Target (a cupin): MILSFAQMEETPMPQFKGGEKTTFAKMYTDAHNRIMRSRLEPGASIGLHTHEGNSEAVYILSGTGKALYDGGEERLQPGDCHYCPEGHSHSIVNDGTEDLVFFAVVPQHN

Starting design (a 93-residue helical minibinder): SVNEKMYKLYLKKFIKKARKEKNKLAKKYFKKLFYYLIKAAEAQAKGDKKSLRYYLDKIRFYSSILKKRYKNNKSVRETHTLFMIAFIYLMMS

Predicted starting complex, target first:
């Protein structure tokens, strides 16, 4: 099957997971995975959260930003894949002036 | 948790706005979305992946109808957005 993100509508998620401003999400989910293409406007963030029973891979398509990961901080640029293993915590932050656009998948481990 | 709090908040916002919807057919579709969301939440909590797949397929079906049929109806579109926010938080819980 093909997921056409171009044909999906964005869902505005204000203060997503307790973050700042708005994340615009295109999400397909089933019993096994969440598959997303998301956009953070400048200054927006996805709030700090812990993955339990799942994990997340985030591939940066365009823009720059940072990941808060287990108390540390990592820069993000196009071509980077930020990985949050099960039991770890992270946040994604657009501290730049352009949209931060990424692809993400969250597999369920059970 | 933040996901559960946000789910409950946006579900409440969706219900409130859907109850005030004057378009009878759109209101009927909102009732279907609410029913299948609750069933999906129950199936997810039980780990019933087969039922969850069925209920998620129903949510996508009725969302597609609302999107297509009411593309130019701002009130219906706003109500459906509240549902989608709640749905995303549920699936992340």
């Amino acid at each position: 099957m093909i997921l056409s993100f171009a044909q999906m509508e964005e869902t505005p998620m204000p203060q997503f997971k307790g973050g700042e401003k708005t994340t615009f999400a295109k999400m397909y989910t089933d019993a096994h995975n969440r598959i997303m293409r998301s956009r953070l406007e400048p200054g927006a963030s996805i709030g700090l959260h812990t993955h339990e029973g799942n994990s997340e891979a985030v591939y940066i398509l365009s823009g720059t930003g940072k990941a808060l990961y287990d108390g540390g901080e990592e820069r993000l640029q196009p071509g980077d894949c930020h990985y949050c293993p099960e039991g770890h915590s992270h946040s994604i932050v657009n501290d730049g002036t352009e949209d931060l656009v990424f692809f993400a998948v969250v597999p369920q481990h059970n | 948790s933040v996901n559960e709090k946000m789910y409950k908040l946006y579900l409440k916002k969706f219900i409130k706005k859907a109850r005030k919807e004057k378009n009878k057919l759109a209101k009927k579709y909102f009732k279907k979305l609410f029913y299948y969301l609750i069933k999906a939440a129950e199936a997810q909590a039980k780990g019933d992946k087969k039922s969850l797949r069925y209920y998620l397929d129903k949510i996508r079906f009725y969302s597609s109808i609302l999107k297509k049929r009411y593309k130019n109806n701002k009130s219906v579109r706003e109500t459906h957005t509240l549902f989608m926010i709640a749905f995303i938080y549920l699936m992340m819980s």

The site consists of strands and the loops beside them. On the strands, target T11, P12, M13, M27, Y28 and T29 offer a largely uncharged surface, with D30 and R34 nearby, while the loops contribute E9, F16, K17, A31 and H32. The binder meets this site mainly through helices 3 and 4, and the tip of helix 1 reaches target K17.

All structures and outcomes here are predictions from a model, and none has been checked by experiment. Each step makes one edit to the binder and compares the result with the parent, the best design so far.

## Step 1: position 67

K to G at position 67 sends computed binding sharply down. In the parent, this helix 3 lysine hydrogen-bonds to the backbone of target Q7 and lies against E9. The variant cannot be placed reliably on the target. Losing those contacts may matter, and glycine may also loosen the helix.

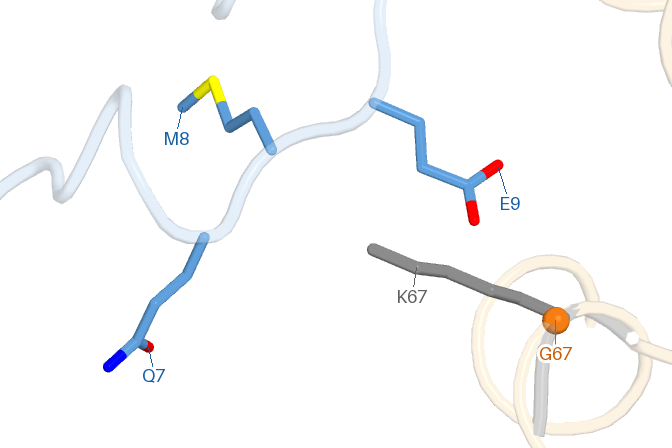
K to G at position 67, laid onto the parent's pose near target Q7, M8 and E9, with the old side chain gray, the new one orange and target residues blue. Only one of the repeated predictions is pictured each time, with dashes for its possible hydrogen bonds; the text goes by what most predictions agree on, which may be fewer bonds.

## Step 2: position 2

V to N at position 2 makes the modelled interaction much stronger. Valine only rests against target K17. Asparagine keeps that contact, extends it to G18 and hydrogen-bonds to the backbone of Q15. A small amide probably suits the exposed backbone of this target loop better than a hydrocarbon does. This variant becomes the parent.

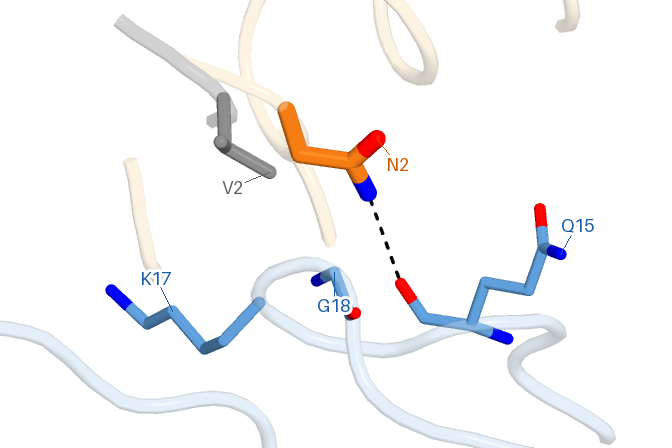
V to N at position 2, with target Q15, K17 and G18.

## Step 3: position 10

Y to R at position 10 is strongly disfavored by the calculation. Either side chain only grazes target P14, so the local contacts explain little. Binder K67 picks up a hydrogen bond to the target Q7 backbone, but binder N2 loses its hold on the loop, which suggests that helix 1 shifts.

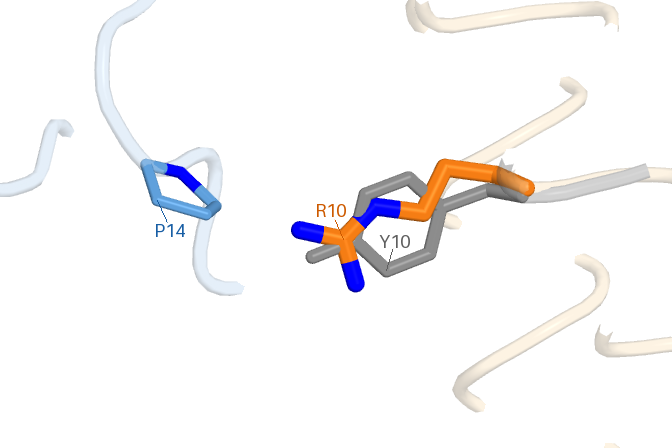
Y to R at position 10, beside target P14.

## Step 4: position 91

With M to L at position 91, the design underperforms in silico by a wide margin. The helix 4 methionine lies against target M27, T29 and R34, and its backbone hydrogen-bonds to R34. Leucine retains only T29, and binder N2 loses its loop contacts. Although similarly hydrophobic, leucine is shorter and may lack the reach to span this patch.

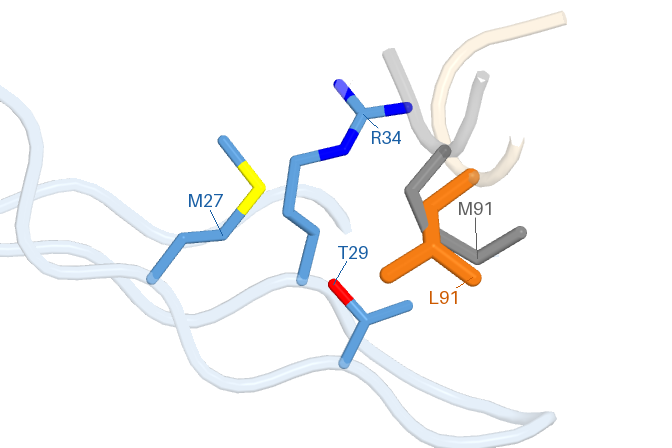
M to L at position 91, with target M27, T29 and R34.

## Step 5: position 77

R to P at position 77 is predicted to diminish binding greatly. The parent's arginine forms a salt bridge with target E9, whereas the variant has no dependable placement. Proline removes the charge and cannot donate a backbone hydrogen bond, so distortion of helix 4 may matter as much as the missing bridge, or more.

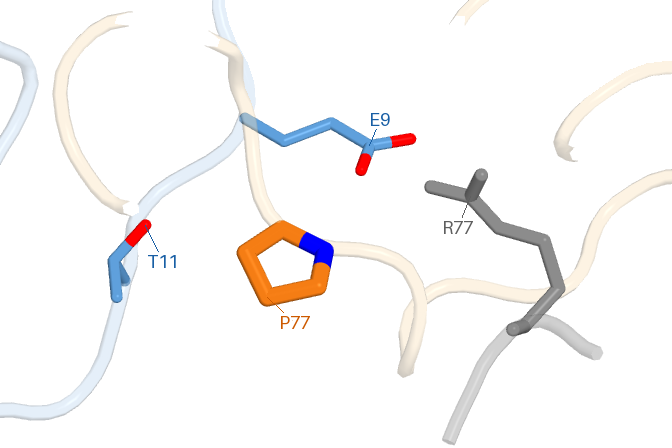
R to P at position 77, laid onto the parent's pose near target E9 and T11.

## Step 6: position 85

I to F at position 85 leaves the modelled interaction far weaker. Isoleucine sits against target T11 and M13, and with phenylalanine the binder's position becomes uncertain. The rigid ring may be too bulky for the space between helix 4 and this strand.

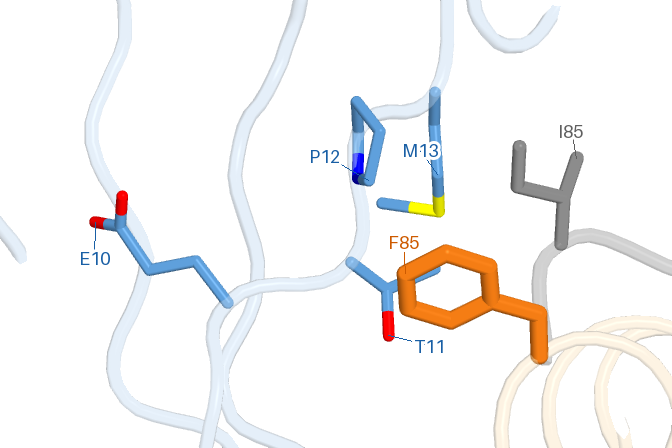
I to F at position 85, with target E10, T11, P12 and M13.

## Step 7: position 3

After N to W at position 3, computed binding goes down. Asparagine contacts target F16 and K17 and hydrogen-bonds to the K17 backbone. Tryptophan keeps K17 and reaches target H49, but gives up F16 and the hydrogen bond, while binder N2 also leaves the loop. Helix 4 gains some contacts, apparently too little to replace the polar fit of the small amides.

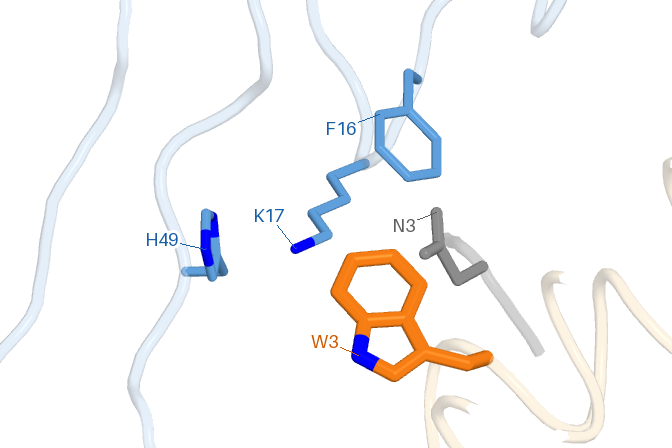
N to W at position 3, with target F16, K17 and H49.

## Step 8: position 89

Y to L at position 89 is heavily disfavored by the calculation. Both residues contact target M13 and F16, but only tyrosine has a hydroxyl to hydrogen-bond to the P14 backbone. That bond may help seat the binder beside the loop, since binder N2 also loses its contacts. Added contacts from binder K67 and T81 do not compensate.

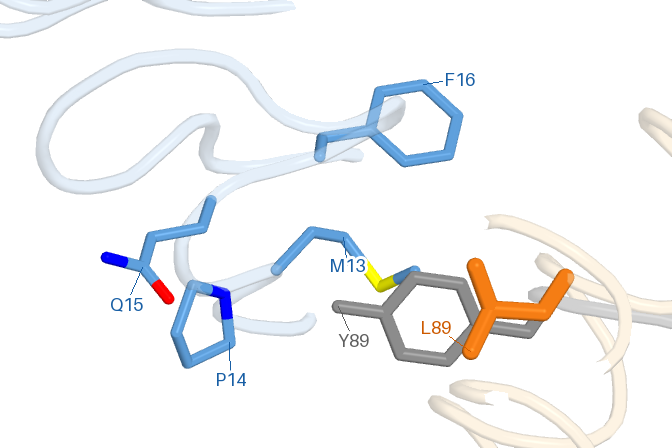
Y to L at position 89, with target M13, P14, Q15 and F16.

## Step 9: position 56

L to F at position 56 brings a large drop in computed binding. Leucine, on helix 3, meets target T29 and D30, while phenylalanine meets only T29. Helix 4 gains contacts as binder N2 loses its own, so the larger ring may tilt the binder away from the loop.

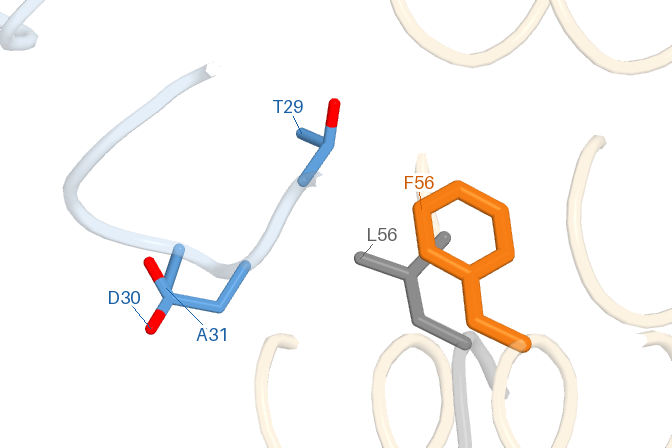
L to F at position 56, with target T29, D30 and A31.

## Step 10: position 93

S to N at position 93 underperforms in silico. The terminal serine only brushes target K17, and asparagine makes no lasting contact. Despite gains along helices 3 and 4, binder N2 and N3 lose their hydrogen bonds to the target loop. The effect seems indirect, and the contacts at position 93 do not explain it.

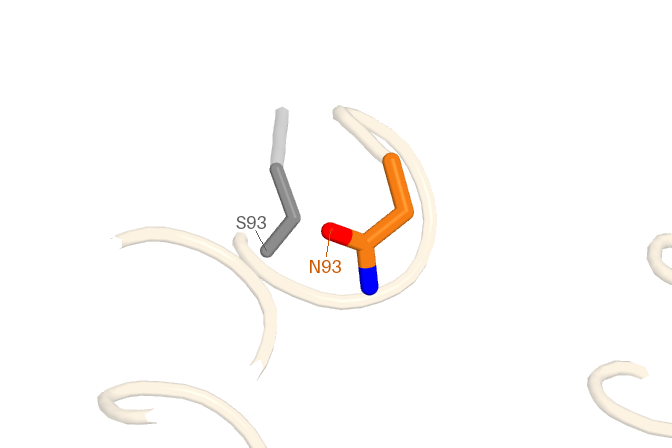
S to N at position 93, with no target residue close enough to be drawn.

## Step 11: position 89

For Y to R at position 89, the modelled interaction gets much weaker. Tyrosine covers target M13 and F16 while bonding to the P14 backbone, but the arginine variant cannot be positioned with confidence. Taken with the leucine result, this suggests that neither hydrophobic bulk nor hydrogen-bond donors alone can replace tyrosine.

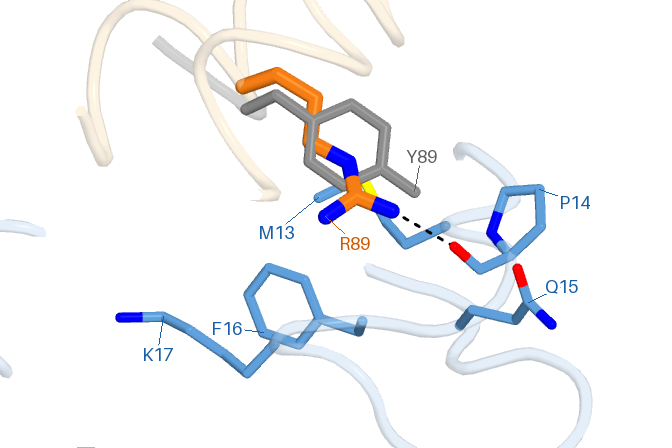
Y to R at position 89, with target residues M13 through K17.

## Step 12: position 53

R to G at position 53 is predicted to boost binding. The helix 3 arginine has no persistent target contact, and glycine only skims target A31. Binder K49 even loses a hydrogen bond to that alanine's backbone. Removing a long, charged side chain may ease the approach of the helix, but the contacts do not account for the gain. The edit is carried forward alongside N2.

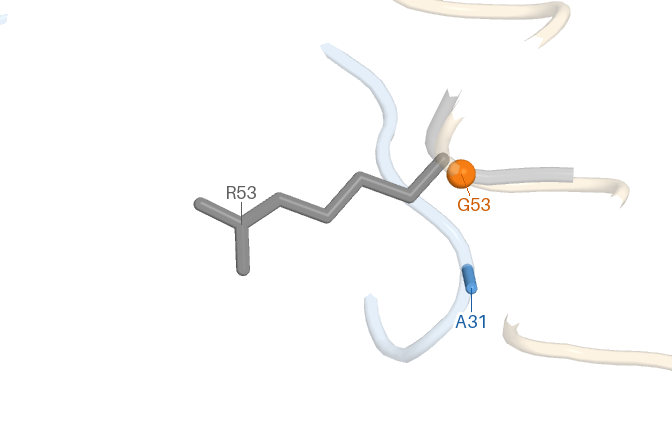
R to G at position 53, beside target A31.

## Step 13: position 91

M to D at position 91 drives computed binding far down. Methionine spans target M27, T29 and R34, whereas aspartate holds no stable contact, and binder N2 and N3 lose part of their grip on the loop. No salt bridge to target R34 appears. The carboxylate is probably too short for this patch and costly to bury.

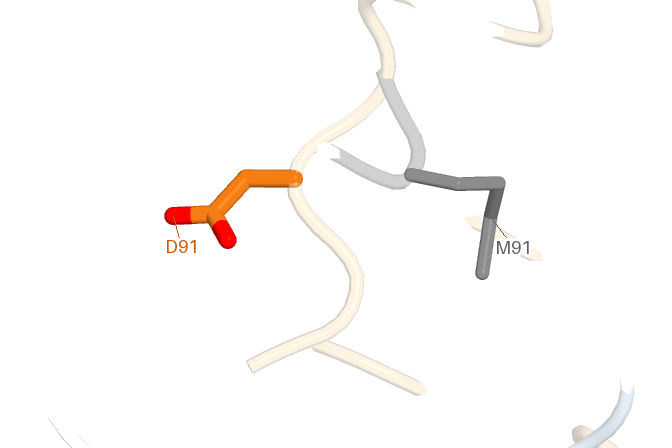
M to D at position 91, with the parent laid onto the new pose and no target residue near enough to be drawn.

## Step 14: position 91

M to F at position 91 leaves computed binding about level. The ring loses target M27 but keeps T29 and R34, and the backbone hydrogen bond to R34 survives. Leucine and aspartate both lose R34, so reaching it may be what counts. Elsewhere, binder K49 regains its bond to target A31, while binder Y10 leaves target P14 and binder R77 loses its salt bridge. The parent keeps methionine.

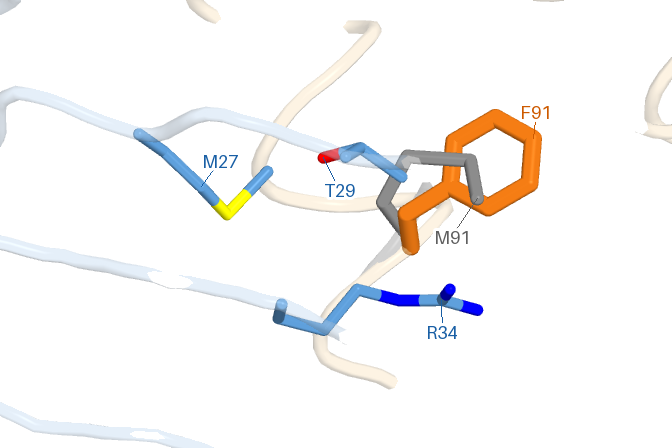
M to F at position 91, with target M27, T29 and R34.

## Step 15: position 56

L to R at position 56 underperforms badly in silico. Arginine preserves leucine's contacts with target T29 and D30 and adds a hydrogen bond to the T29 backbone. However, binder N2 loses target Q15 and G18, and binder N3 loses target F16. As with phenylalanine, a larger residue here may disturb the fit at the loop.

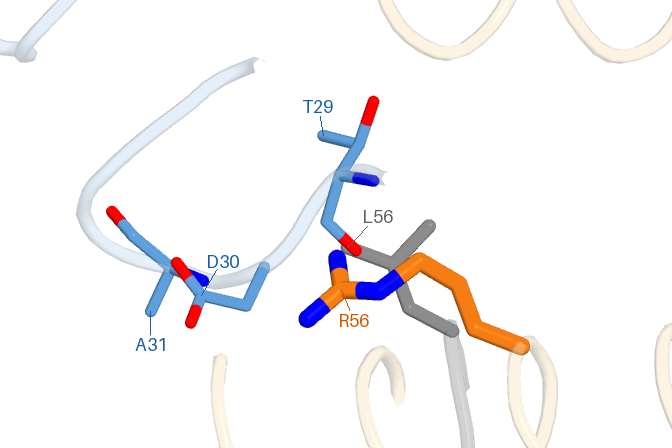
L to R at position 56, with target T29, D30 and A31.

## Step 16: position 87

F to I at position 87 is predicted to diminish binding severely. Phenylalanine lies across target M27 and T29, while isoleucine makes no sustained contact. Binder T81 and M92 gain contacts, but N2 and N3 lose some of theirs. A shorter side chain that branches near the backbone probably cannot reach the strand.

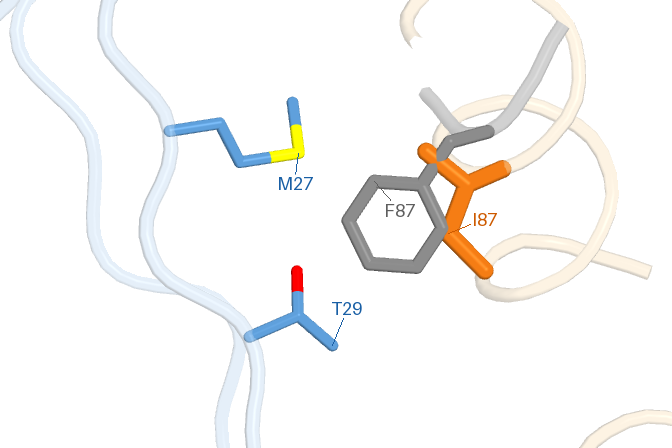
F to I at position 87, with target M27 and T29.

## Step 17: position 85

I to A at position 85 is neither clearly favored nor disfavored by the calculation. Isoleucine rests on target T11 and M13, while alanine makes only glancing contact with T11, P12 and M13. Hydrophobic bulk therefore seems to contribute little here. The parent is unchanged.

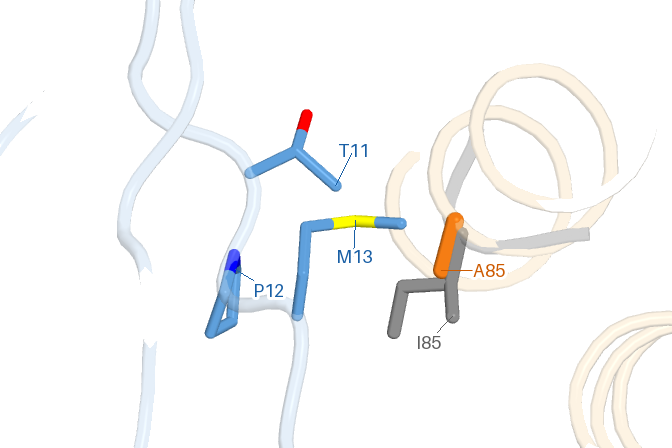
I to A at position 85, with target T11, P12 and M13.

## Step 18: position 85

With I to Q at position 85, computed binding goes up. Glutamine keeps isoleucine's contacts with target T11 and M13 and adds a hydrogen bond to the P12 backbone. Binder I88 gains target F16, while binder Y10 loses target P14. The flexible side chain plausibly fits where phenylalanine is too bulky, and supplies a bond that alanine and isoleucine cannot. This variant becomes the parent.

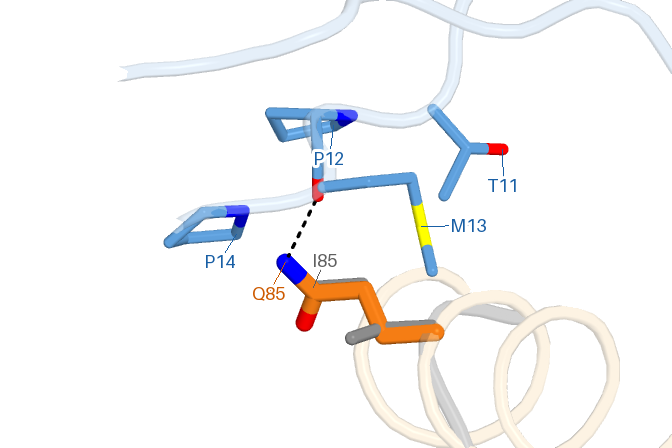
I to Q at position 85, with target T11, P12, M13 and P14.

## Step 19: position 87

F to M at position 87 performs about as well as the parent in silico. Methionine touches target M27 and T29 more lightly than the ring does, and binder N2 gains contact with target K17. Unlike isoleucine, a long, unbranched side chain may fill enough space to preserve the fit. Phenylalanine is retained.

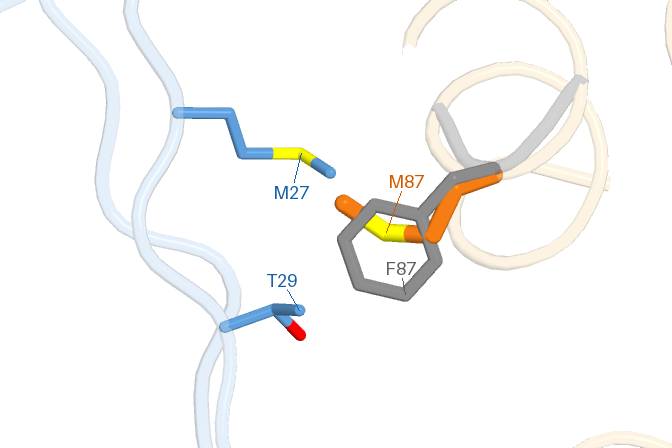
F to M at position 87, with target M27 and T29.

## The resulting design

The best design overall comes from step 18 and is strongly favored over the start by the calculation. It carries V to N at position 2, R to G at position 53 and I to Q at position 85, and its interface is predicted with confidence.

Final sequence: SNNEKMYKLYLKKFIKKARKEKNKLAKKYFKKLFYYLIKAAEAQAKGDKKSLGYYLDKIRFYSSILKKRYKNNKSVRETHTLFMQAFIYLMMS

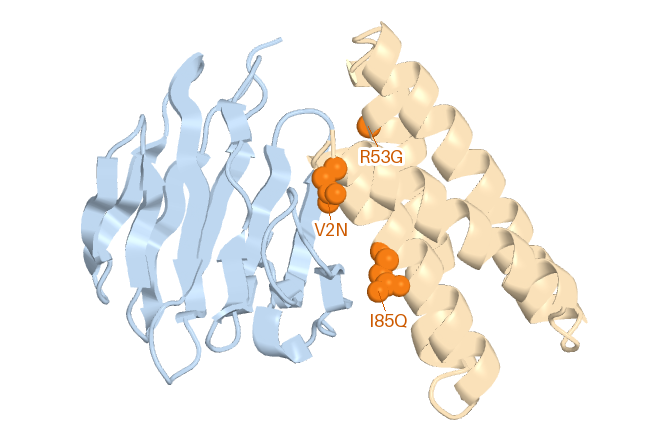
The whole final complex, with the target pale blue, the binder pale orange and the side chains that differ from the start as orange spheres.

## What this target wants

The predictions favor a hydrophobic face on helix 4, where binder F87, I88, Y89, M91 and M92 cover target M13, F16, M27, T29 and R34. Positions 87 and 91 appear to need nonpolar reach, which either phenylalanine or methionine supplies. Position 89 does best with tyrosine. On helix 3, leucine suits position 56 and glycine is preferred to arginine at 53, while binder K49 and R60 bond to the target backbone at A31 and T29.

Around this face, the predictions favor amides that hydrogen-bond to exposed backbone: binder N2 to target Q15, binder N3 to target K17, and binder Q85 to target P12. Many disfavored variants lose the N2 bond even when the edit is distant, so a new local contact is best judged against the whole interface.

The calculations argue against bulky rings at positions 3, 56 and 85, arginine at 10, 56 and 89, shorter side chains such as isoleucine at 87 or leucine at 89 and 91, aspartate at 91, and asparagine at 93. They also disfavor glycine at 67 and proline at 77, possibly because those helices need to stay intact.